Antibody mutations at an acidic surface of glycine cleavage system H protein

How should an antibody meet a surface where acidic side chains lie among hydrophobic ones? This site on glycine cleavage system H protein, built mostly from strands and loops, poses that problem: covering nonpolar groups is favorable, but stripping water from the neighboring carboxylates has a cost.

Target sequence: MSQIPEELKYSKEHEWVRVDGNRAVIGITDFAQSELGDIVFVELPAIGAEVKAGETFGTVESVKTVSDLYAPVSGKVVEVNGNLGDAPEKVNEDPYGDGWMIAVEMSNPQEVASLLDANGYNAHINA

Starting antibody Fv: VH: QVQLVQSGAEVKKPGASVKVSCKASGYTFTSYSIHWVRQAPGQGLEWMGYIRPKNGHTKYNEKFKGKATMTSDTSASTAYMELSSLRSDDTAVYYCARNITSNHAMAYWGQGTTVTVSS VL: DIVMTQSPSTLSASVGDRVTITCKASQSIRSYLAWYQQKPGKAPKLLISDASRLQSGVPSRFSGSGSGTEFTLTISSLQPDDFATYFCQQRHFFPFTFGQGTKLEIK

In silico complex, binder last:
Amino acid sequence: MSQIPEELKYSKEHEWVRVDGNRAVIGITDFAQSELGDIVFVELPAIGAEVKAGETFGTVESVKTVSDLYAPVSGKVVEVNGNLGDAPEKVNEDPYGDGWMIAVEMSNPQEVASLLDANGYNAHINA
Amino acid sequence: QVQLVQSGAEVKKPGASVKVSCKASGYTFTSYSIHWVRQAPGQGLEWMGYIRPKNGHTKYNEKFKGKATMTSDTSASTAYMELSSLRSDDTAVYYCARNITSNHAMAYWGQGTTVTVSS
Amino acid sequence: DIVMTQSPSTLSASVGDRVTITCKASQSIRSYLAWYQQKPGKAPKLLISDASRLQSGVPSRFSGSGSGTEFTLTISSLQPDDFATYFCQQRHFFPFTFGQGTKLEIK
């Protein structure tokens, strides 16, 4: 049973978003990390990079696969989780906490309205 | 502009080794992977593996484990591939290529290095 | 390993023709597919990434479609510069694998 925190927003590409004012923290869901298996590397953009909703912002590598990370909202990267360089398994262990990936200052906060709430995401992964 | 410039052609005898270089410019070398692809004469393309220069992490196609050794020198923005115990069927063009972070195909290719192994 | 099977292996066509090259993966690779063009003595050139994303500087007569296991590259009106060998490549499962190639020749 995948954990889906009620307070977050979700993309159909399995990214979660924690909104705090104009700031959004982004990672991948518990469902996504379980489907990927053991994560061995995470490639993330630099602080100051621009990301656009629906476009890739990075990649995750498991033992057998490489998958893209899609930005759920547009903005400028203001924080990057540097701990994922040494400890990428945090994405598996704590996807909503220590497994966070980037934080952005949103350039178009209205994009949050297009994201799924927890019930909508739950329906998406069980369809 | 992103550029990958490879070392020149090599002619080697069986049993020797060769080290091909791939010098990168126009981007932050440690931000992307360098892939190695070979093409035997008249044949298709074959992915050999990649190196992540940031931490030296490598992933090899199992076919080339023990044959190829991929390294990098971040101070020189250069990736290397060494082929050991060369045989005639190692004769090929060897390409380096860089992926892109926001797009995962190999968008930037070196000009290729021809390695010829003959007795 | 994921086997990428292209068809046809050789395609003869005339300038102005619409051509389609297909690529089949042995299991789903979602949309993690790229198309490359290669001319003799040259490095491959990326045309299409992510199944359908046209690369900057590539003419709009090139397009890609498909997902899962079946993919197509289409050239809507063949030009003299388009006679080359075309490769598909999956980049989802290790090892990354290429199709065997499709040689596009002047009829």
């Amino acid at each position: 049973m995948s954990q889906i925190p009620e307070e977050l927003k979700y993309s159909k590409e399995h990214e979660w978003v924690r909104v705090d004012g104009n700031r959004a923290v982004i990672g991948i869901t518990d469902f996504a990390q379980s489907e990927l298996g053991d994560i061995v590397f995470v490639e993330l953009p630099a602080i100051g990079a621009e990301v656009k909703a629906g476009e890739t912002f990075g990649t995750v590598e498991s033992v057998k696969t490489v998958s893209d990370l899609y930005a759920p909202v547009s903005g400028k990267v203001v924080e990057v989780n540097g701990n994922l360089g040494d400890a990428p398994e945090k994405v598996n262990e704590d996807p909503y906490g220590d497994g966070w990936m980037i934080a952005v200052e949103m350039s178009n906060p209205q994009e949050v309205a297009s994201l799924l709430d927890a019930n909508g995401y739950n329906a998406h992964i069980n369809a | 502009q992103v550029q990958l410039v490879q070392s020149g052609a090599e002619v080697k005898k069986p049993g020797a080794s060769v080290k091909v270089s791939c010098k990168a410019s126009g981007y932050t070398f440690t931000s992307y992977s360098i892939h190695w692809v070979r093409q035997a004469p008249g044949q298709g393309l074959e992915w050999m593996g990649y190196i992540r220069p940031k931490n030296g992490h490598t992933k090899y196609n199992e076919k080339f484990k023990g044959k190829a050794t991929m390294t990098s020198d971040t101070s020189a923005s250069t990736a290397y591939m060494e082929l050991s115990s060369l045989r005639s069927d190692d004769t090929a063009v060897y390409y380096c290529a860089r992926n892109i972070t926001s797009n995962h195909a190999m968008a930037y290719w070196g000009q290729g290095t021809t390695v010829t192994v003959s007795s | 390993d994921i086997v990428m099977t292209q068809s046809p292996s050789t395609l003869s066509a005339s300038v102005g023709d619409r051509v389609t090259i297909t690529c089949k993966a042995s299991q789903s690779i979602r949309s993690y597919l790229a198309w490359y063009q290669q001319k003799p003595g040259k490095a491959p050139k990326l045309l299409i990434s992510d199944a359908s994303r046209l690369q900057s500087g590539v003419p709009s007569r090139f397009s890609g479609s498909g997902s899962g296991t079946e993919f197509t590259l289409t050239i809507s009106s063949l030009q003299p510069d388009d006679f080359a060998t075309y490769f598909c490549q999956q980049r989802h499962f290790f090892p990354f694998t290429f199709g065997q190639g499709t040689k596009l020749e002047i009829k």

All structures and outcomes here come from a structural model, so they are plausible predictions that no experiment has checked. Antibody residues are marked VH or VL and numbered sequentially along each chain, while unmarked residues belong to the target. Each mutant is compared with the parent sequence, the best design up to that point.

1. VL p.Tyr32Trp enlarges a CDR-L1 ring that rests against Ser67 and Asp68 and hydrogen-bonds to the Asp68 backbone. The mutant is predicted to bind far more weakly, and the tyrosine stays. The tryptophan cannot be placed reliably, so its contacts are unknown. Possibly the site needs the tyrosine hydroxyl or lacks room for an indole.

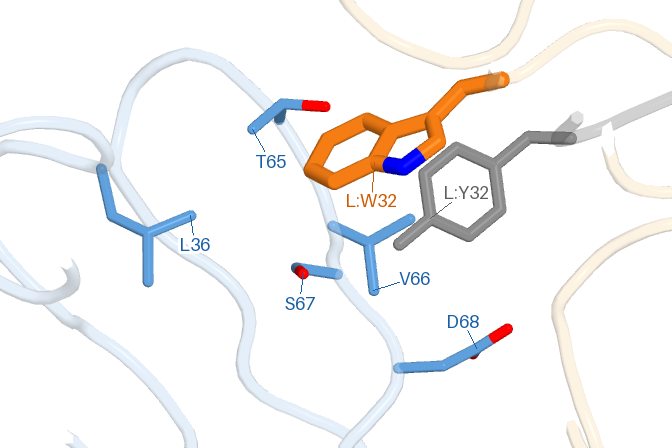
VL p.Tyr32Trp, with the old side chain in gray, the new one in orange, and target residues including Val66, Ser67 and Asp68 in blue. Throughout, dashed lines are the polar contacts of just the one model drawn; a bond that most other predictions lack is treated as absent in the text.

2. VH p.Thr101Gln + VL p.Phe94Tyr + VL p.Phe96Leu alters CDR-H3 and CDR-L3. VH Thr101 has no stable contact, VL Phe94 lies against Glu61, Lys64, Thr65 and Val66, and VL Phe96 touches Val66. This is a much poorer predicted binder and is dropped. VL Tyr94 keeps the backbone bond to Lys64 and hydrogen-bonds to Glu61, but loses packing against Glu61 and Thr65. Neither VL Leu96 nor VH Gln101 steadily engages the target. Reduced nonpolar coverage is a likely cause, though no single mutation can be blamed.

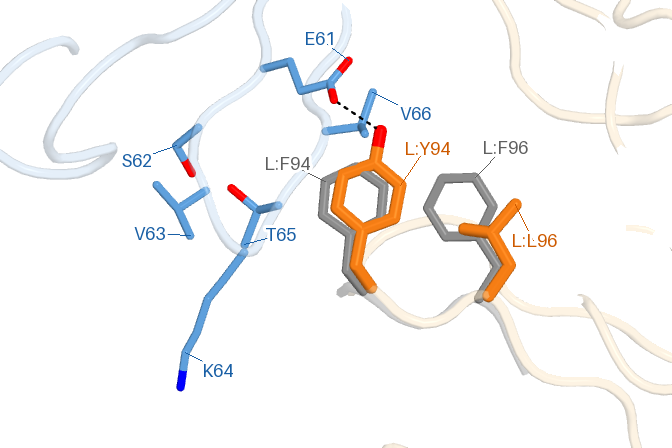
VL p.Phe94Tyr + VL p.Phe96Leu, with target residues Glu61 through Val66.

3. VH p.Arg52Tyr replaces a CDR-H2 arginine that leans on Phe41 and forms salt bridges with Glu43 and Glu61. The mutant is predicted to bind more tightly and becomes the parent sequence. The tyrosine gives up the salt bridges and packs against Phe41 and Glu43. Salt bridges often barely repay the cost of shedding water, and a rigid ring probably covers this patch better than a flexible chain.

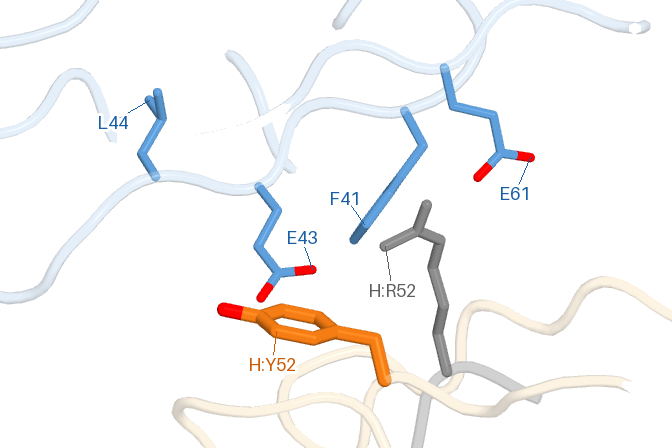
VH p.Arg52Tyr, with target Phe41, Glu43, Leu44 and Glu61.

4. VH p.His57Tyr + VH p.Ile100Asp + VH p.Asn103His spans CDR-H2 and CDR-H3. VH His57 touches Phe41 and hydrogen-bonds to Glu61, VH Ile100 has no lasting contact, and VH Asn103 grazes Thr56, Thr59 and Asp68. The combination comes out behind in the prediction and is set aside. VH Tyr57 keeps both partners, VH Asp100 finds none, and VH His103 brushes Glu55 and Thr56. Nearby, VH Ser102 loses its packing against Phe57, as does VH His104 against Val66. This suggests a shifted CDR-H3, without showing which mutation is responsible.

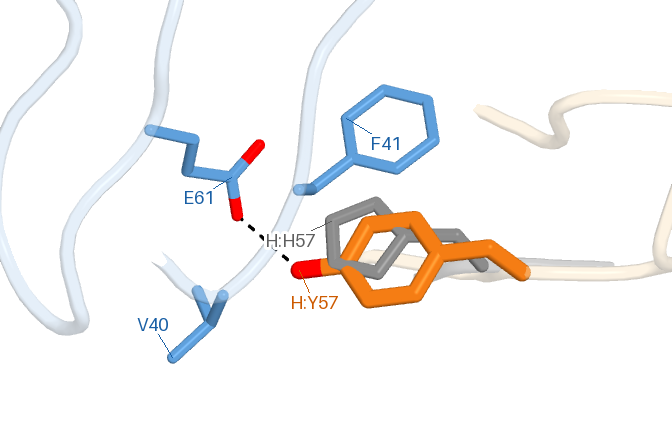
VH p.His57Tyr, with target Val40, Phe41 and Glu61.

5. VL p.Arg30Lys exchanges a CDR-L1 residue that makes no persistent contact. Predicted binding is essentially unchanged, and the parent sequence stands. The lysine is equally unengaged and carries the same charge, which probably makes the two interchangeable.

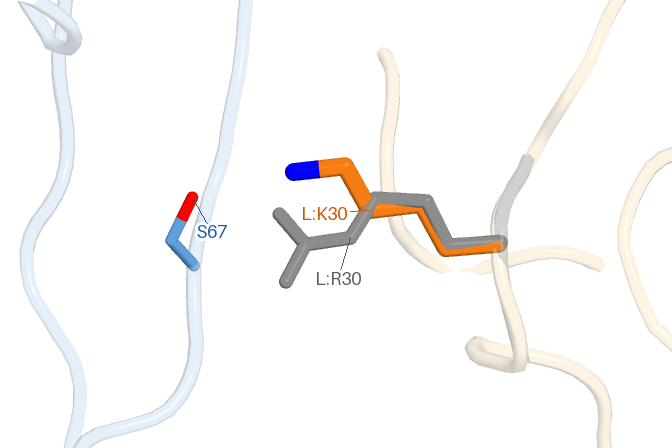
VL p.Arg30Lys, with target Ser67.

6. VH p.Thr101Asn + VH p.Ala105Ile + VL p.His92Lys changes two CDR-H3 residues without stable contacts, plus a CDR-L3 histidine that touches Thr65 and hydrogen-bonds to the Val66 backbone. The mutant is expected to be a stronger binder, and all three mutations carry forward. VL Lys92 keeps the Val66 bonds and trades Thr65 packing for a hydrogen bond to Ser67. VH Asn101 skims Thr56, Phe57 and Gly58, while VH Ile105 has no steady partner. Elsewhere, VH Tyr50 gains packing against Phe41 and Glu61, VH Ser102 exchanges Thr56 and Phe57 for Glu43, and VH His57 loses its Glu61 bond. The benefit may lie in this broad resettling and cannot be assigned to one mutation.

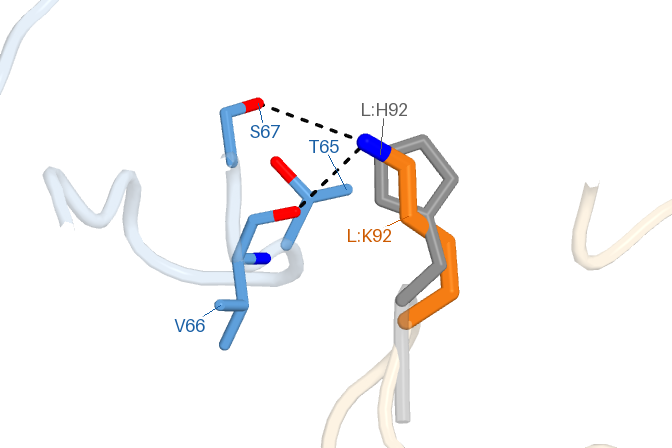
VL p.His92Lys, with target Thr65, Val66 and Ser67.

7. VH p.His57Phe removes the ring nitrogens from a CDR-H2 residue that now only rests on Phe41. The mutation is predicted to be harmless but brings no gain, so it is not kept. Phenylalanine makes the same contact, suggesting that ring packing matters more here than polarity.

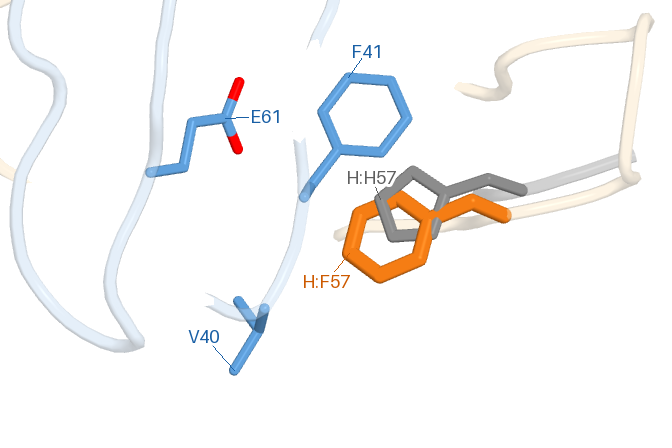
VH p.His57Phe, with target Val40, Phe41 and Glu61.

8. VH p.Asn103Thr shortens a CDR-H3 side chain that, in the current parent sequence, hydrogen-bonds to Thr56. It is predicted to be helpful and is retained. The threonine packs against Thr56 instead, while VH Ser102 loses a hydrogen bond to the Leu44 backbone. A close fit by the compact, branched side chain may be worth more than hydrogen bonds that water can also supply.

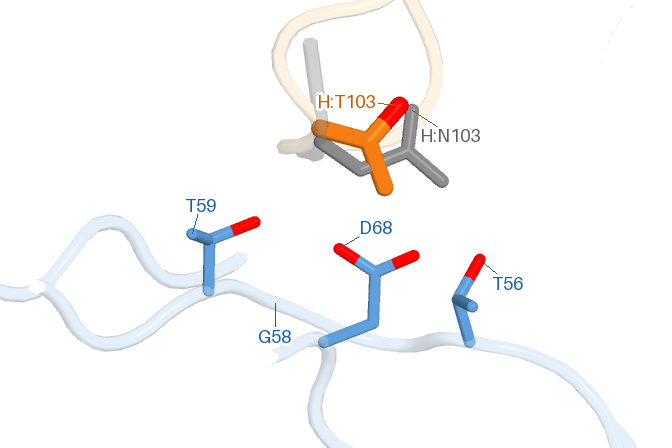
VH p.Asn103Thr, with target Thr56, Gly58, Thr59 and Asp68.

9. VH p.Tyr52Trp enlarges the CDR-H2 ring lying against Phe41 and Glu43. The mutant comes out about level in the prediction, and tyrosine remains. Tryptophan covers the same residues, while the VH Asn101 backbone gains a bond to Thr56 and VH Ser102 loses its backbone pairing with Thr59. Either ring appears to suit this patch.

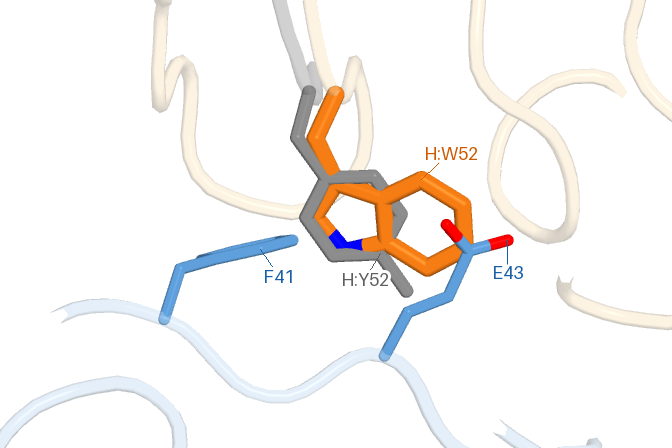
VH p.Tyr52Trp, with target Phe41 and Glu43.

10. VH p.Ser102Arg puts a long, positive side chain in CDR-H3, where serine touches Glu43, Leu44 and Gly58 and bonds to Thr59 through its backbone. The mutant is expected to bind about as well, leaving the parent sequence in place. Arginine keeps the Thr59 bonds, lies along Glu43, Pro45, Phe57 and Gly58, and forms a salt bridge with Glu43. Its loop neighbors also gain contacts with Thr56 and Asp68. The cost of desolvating and immobilizing arginine may cancel these additions.

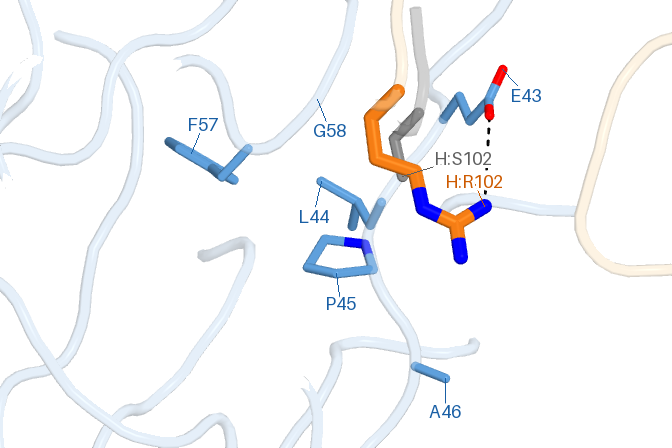
VH p.Ser102Arg, with target residues including Glu43, Pro45, Phe57 and Gly58.

11. VH p.Ser33Glu replaces a CDR-H1 serine that only just reaches Glu43. It is predicted to be roughly neutral and is not adopted. The glutamate packs against Glu43, bringing like charges together, while VH His104 gains contact with Thr59 and VH Tyr50 loses packing against Glu61. Added packing may offset the repulsion, but the contacts do not settle this.

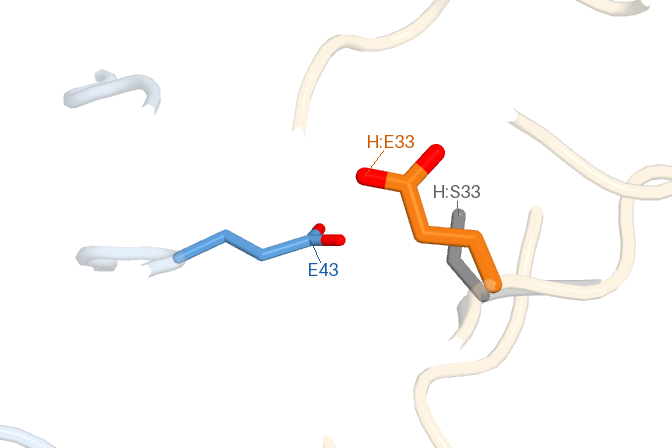
VH p.Ser33Glu, with target Glu43.

12. VH p.Asn55Leu removes a CDR-H2 amide that hydrogen-bonds to the backbone of Gly85, in a target helix. Predicted affinity hardly moves, so asparagine stays. Leucine settles against Phe41 and Gly85, apparently replacing the bond with nonpolar contact of similar value.

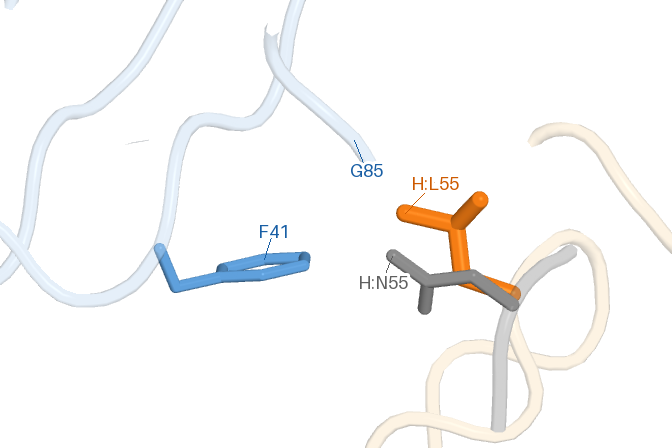
VH p.Asn55Leu, with target Phe41 and Gly85.

13. VH p.Tyr52Lys swaps the ring covering Phe41 and Glu43 for a flexible amine. The result is expected to be a weaker binder and is discarded. Lysine touches both residues and forms a salt bridge with Glu43, and the VH Asn101 backbone gains a bond to Thr56. However, VH Tyr50 leaves Phe41, VH Asn99 loses its Glu43 bond, and VH Ser102 loses its backbone pairing with Thr59. As with arginine here, charge pairing seems a poor substitute for an aromatic ring.

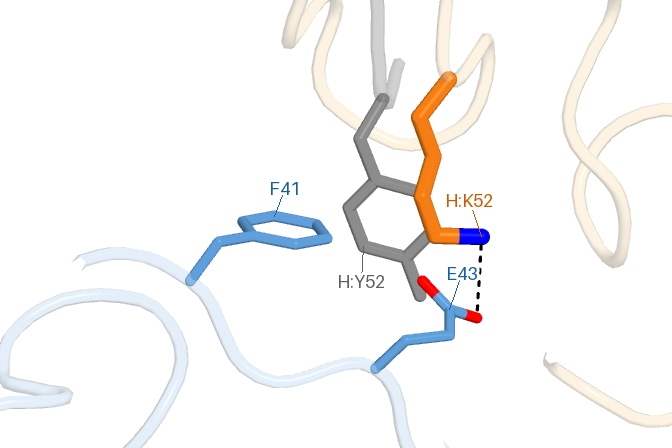
VH p.Tyr52Lys, with target Phe41 and Glu43.

14. VL p.Arg91Lys changes the CDR-L3 residue that forms a salt bridge with Asp68. The mutation is predicted to be harmful, and arginine is kept. Lysine loses the bridge and merely brushes Val66, while VL Phe94 loses contact with Thr65. Pairing with Asp68 probably depends on arginine's reach and broad guanidinium group as well as its charge.

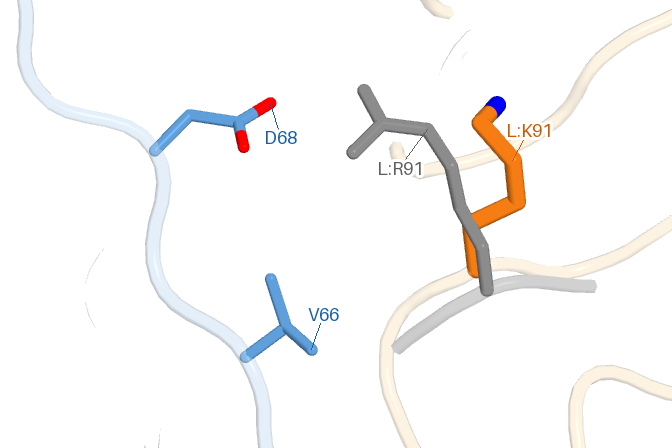
VL p.Arg91Lys, with target Val66 and Asp68.

The best design overall is mutant 8, which carries VH p.Arg52Tyr + VH p.Thr101Asn + VH p.Asn103Thr + VH p.Ala105Ile + VL p.His92Lys. It is a far better predicted binder than the starting Fv, and its interface is modelled with confidence.

Final sequence: VH: QVQLVQSGAEVKKPGASVKVSCKASGYTFTSYSIHWVRQAPGQGLEWMGYIYPKNGHTKYNEKFKGKATMTSDTSASTAYMELSSLRSDDTAVYYCARNINSTHIMAYWGQGTTVTVSS VL: DIVMTQSPSTLSASVGDRVTITCKASQSIRSYLAWYQQKPGKAPKLLISDASRLQSGVPSRFSGSGSGTEFTLTISSLQPDDFATYFCQQRKFFPFTFGQGTKLEIK

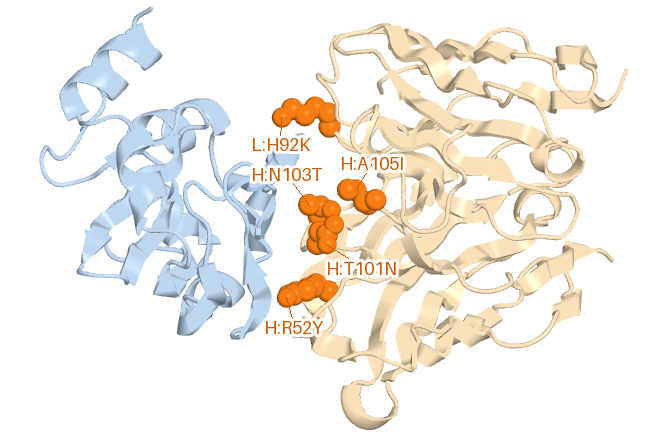
The final complex, with the target in pale blue, the antibody in pale orange, and side chains that differ from the start as orange spheres.

On the VH side, the predictions favor aromatic cover for Phe41 and Glu43: tyrosine or tryptophan at VH 52, supported by VH Tyr50 and histidine or phenylalanine at VH 57. Hydrogen bonds from VH Tyr50, VH Asn99 and VH His104 serve the target's glutamates. Threonine is preferred to asparagine at VH 103, against Thr56, while VH 33, VH 55, VH 102 and VL 30 tolerate the alternatives tried.

On the VL side, they favor VL Tyr32 and VL Arg91 at Asp68, VL Phe94 and VL Phe96 around Val66, and backbone pairing from VL 92 and VL 94. They argue against tryptophan at VL 32, lysine at VL 91, a positive side chain at VH 52 and, less certainly, replacing those two phenylalanines together. Despite this site's acidity, an added salt bridge does not by itself improve predicted binding, and the shape of each side chain appears to matter at least as much as its charge.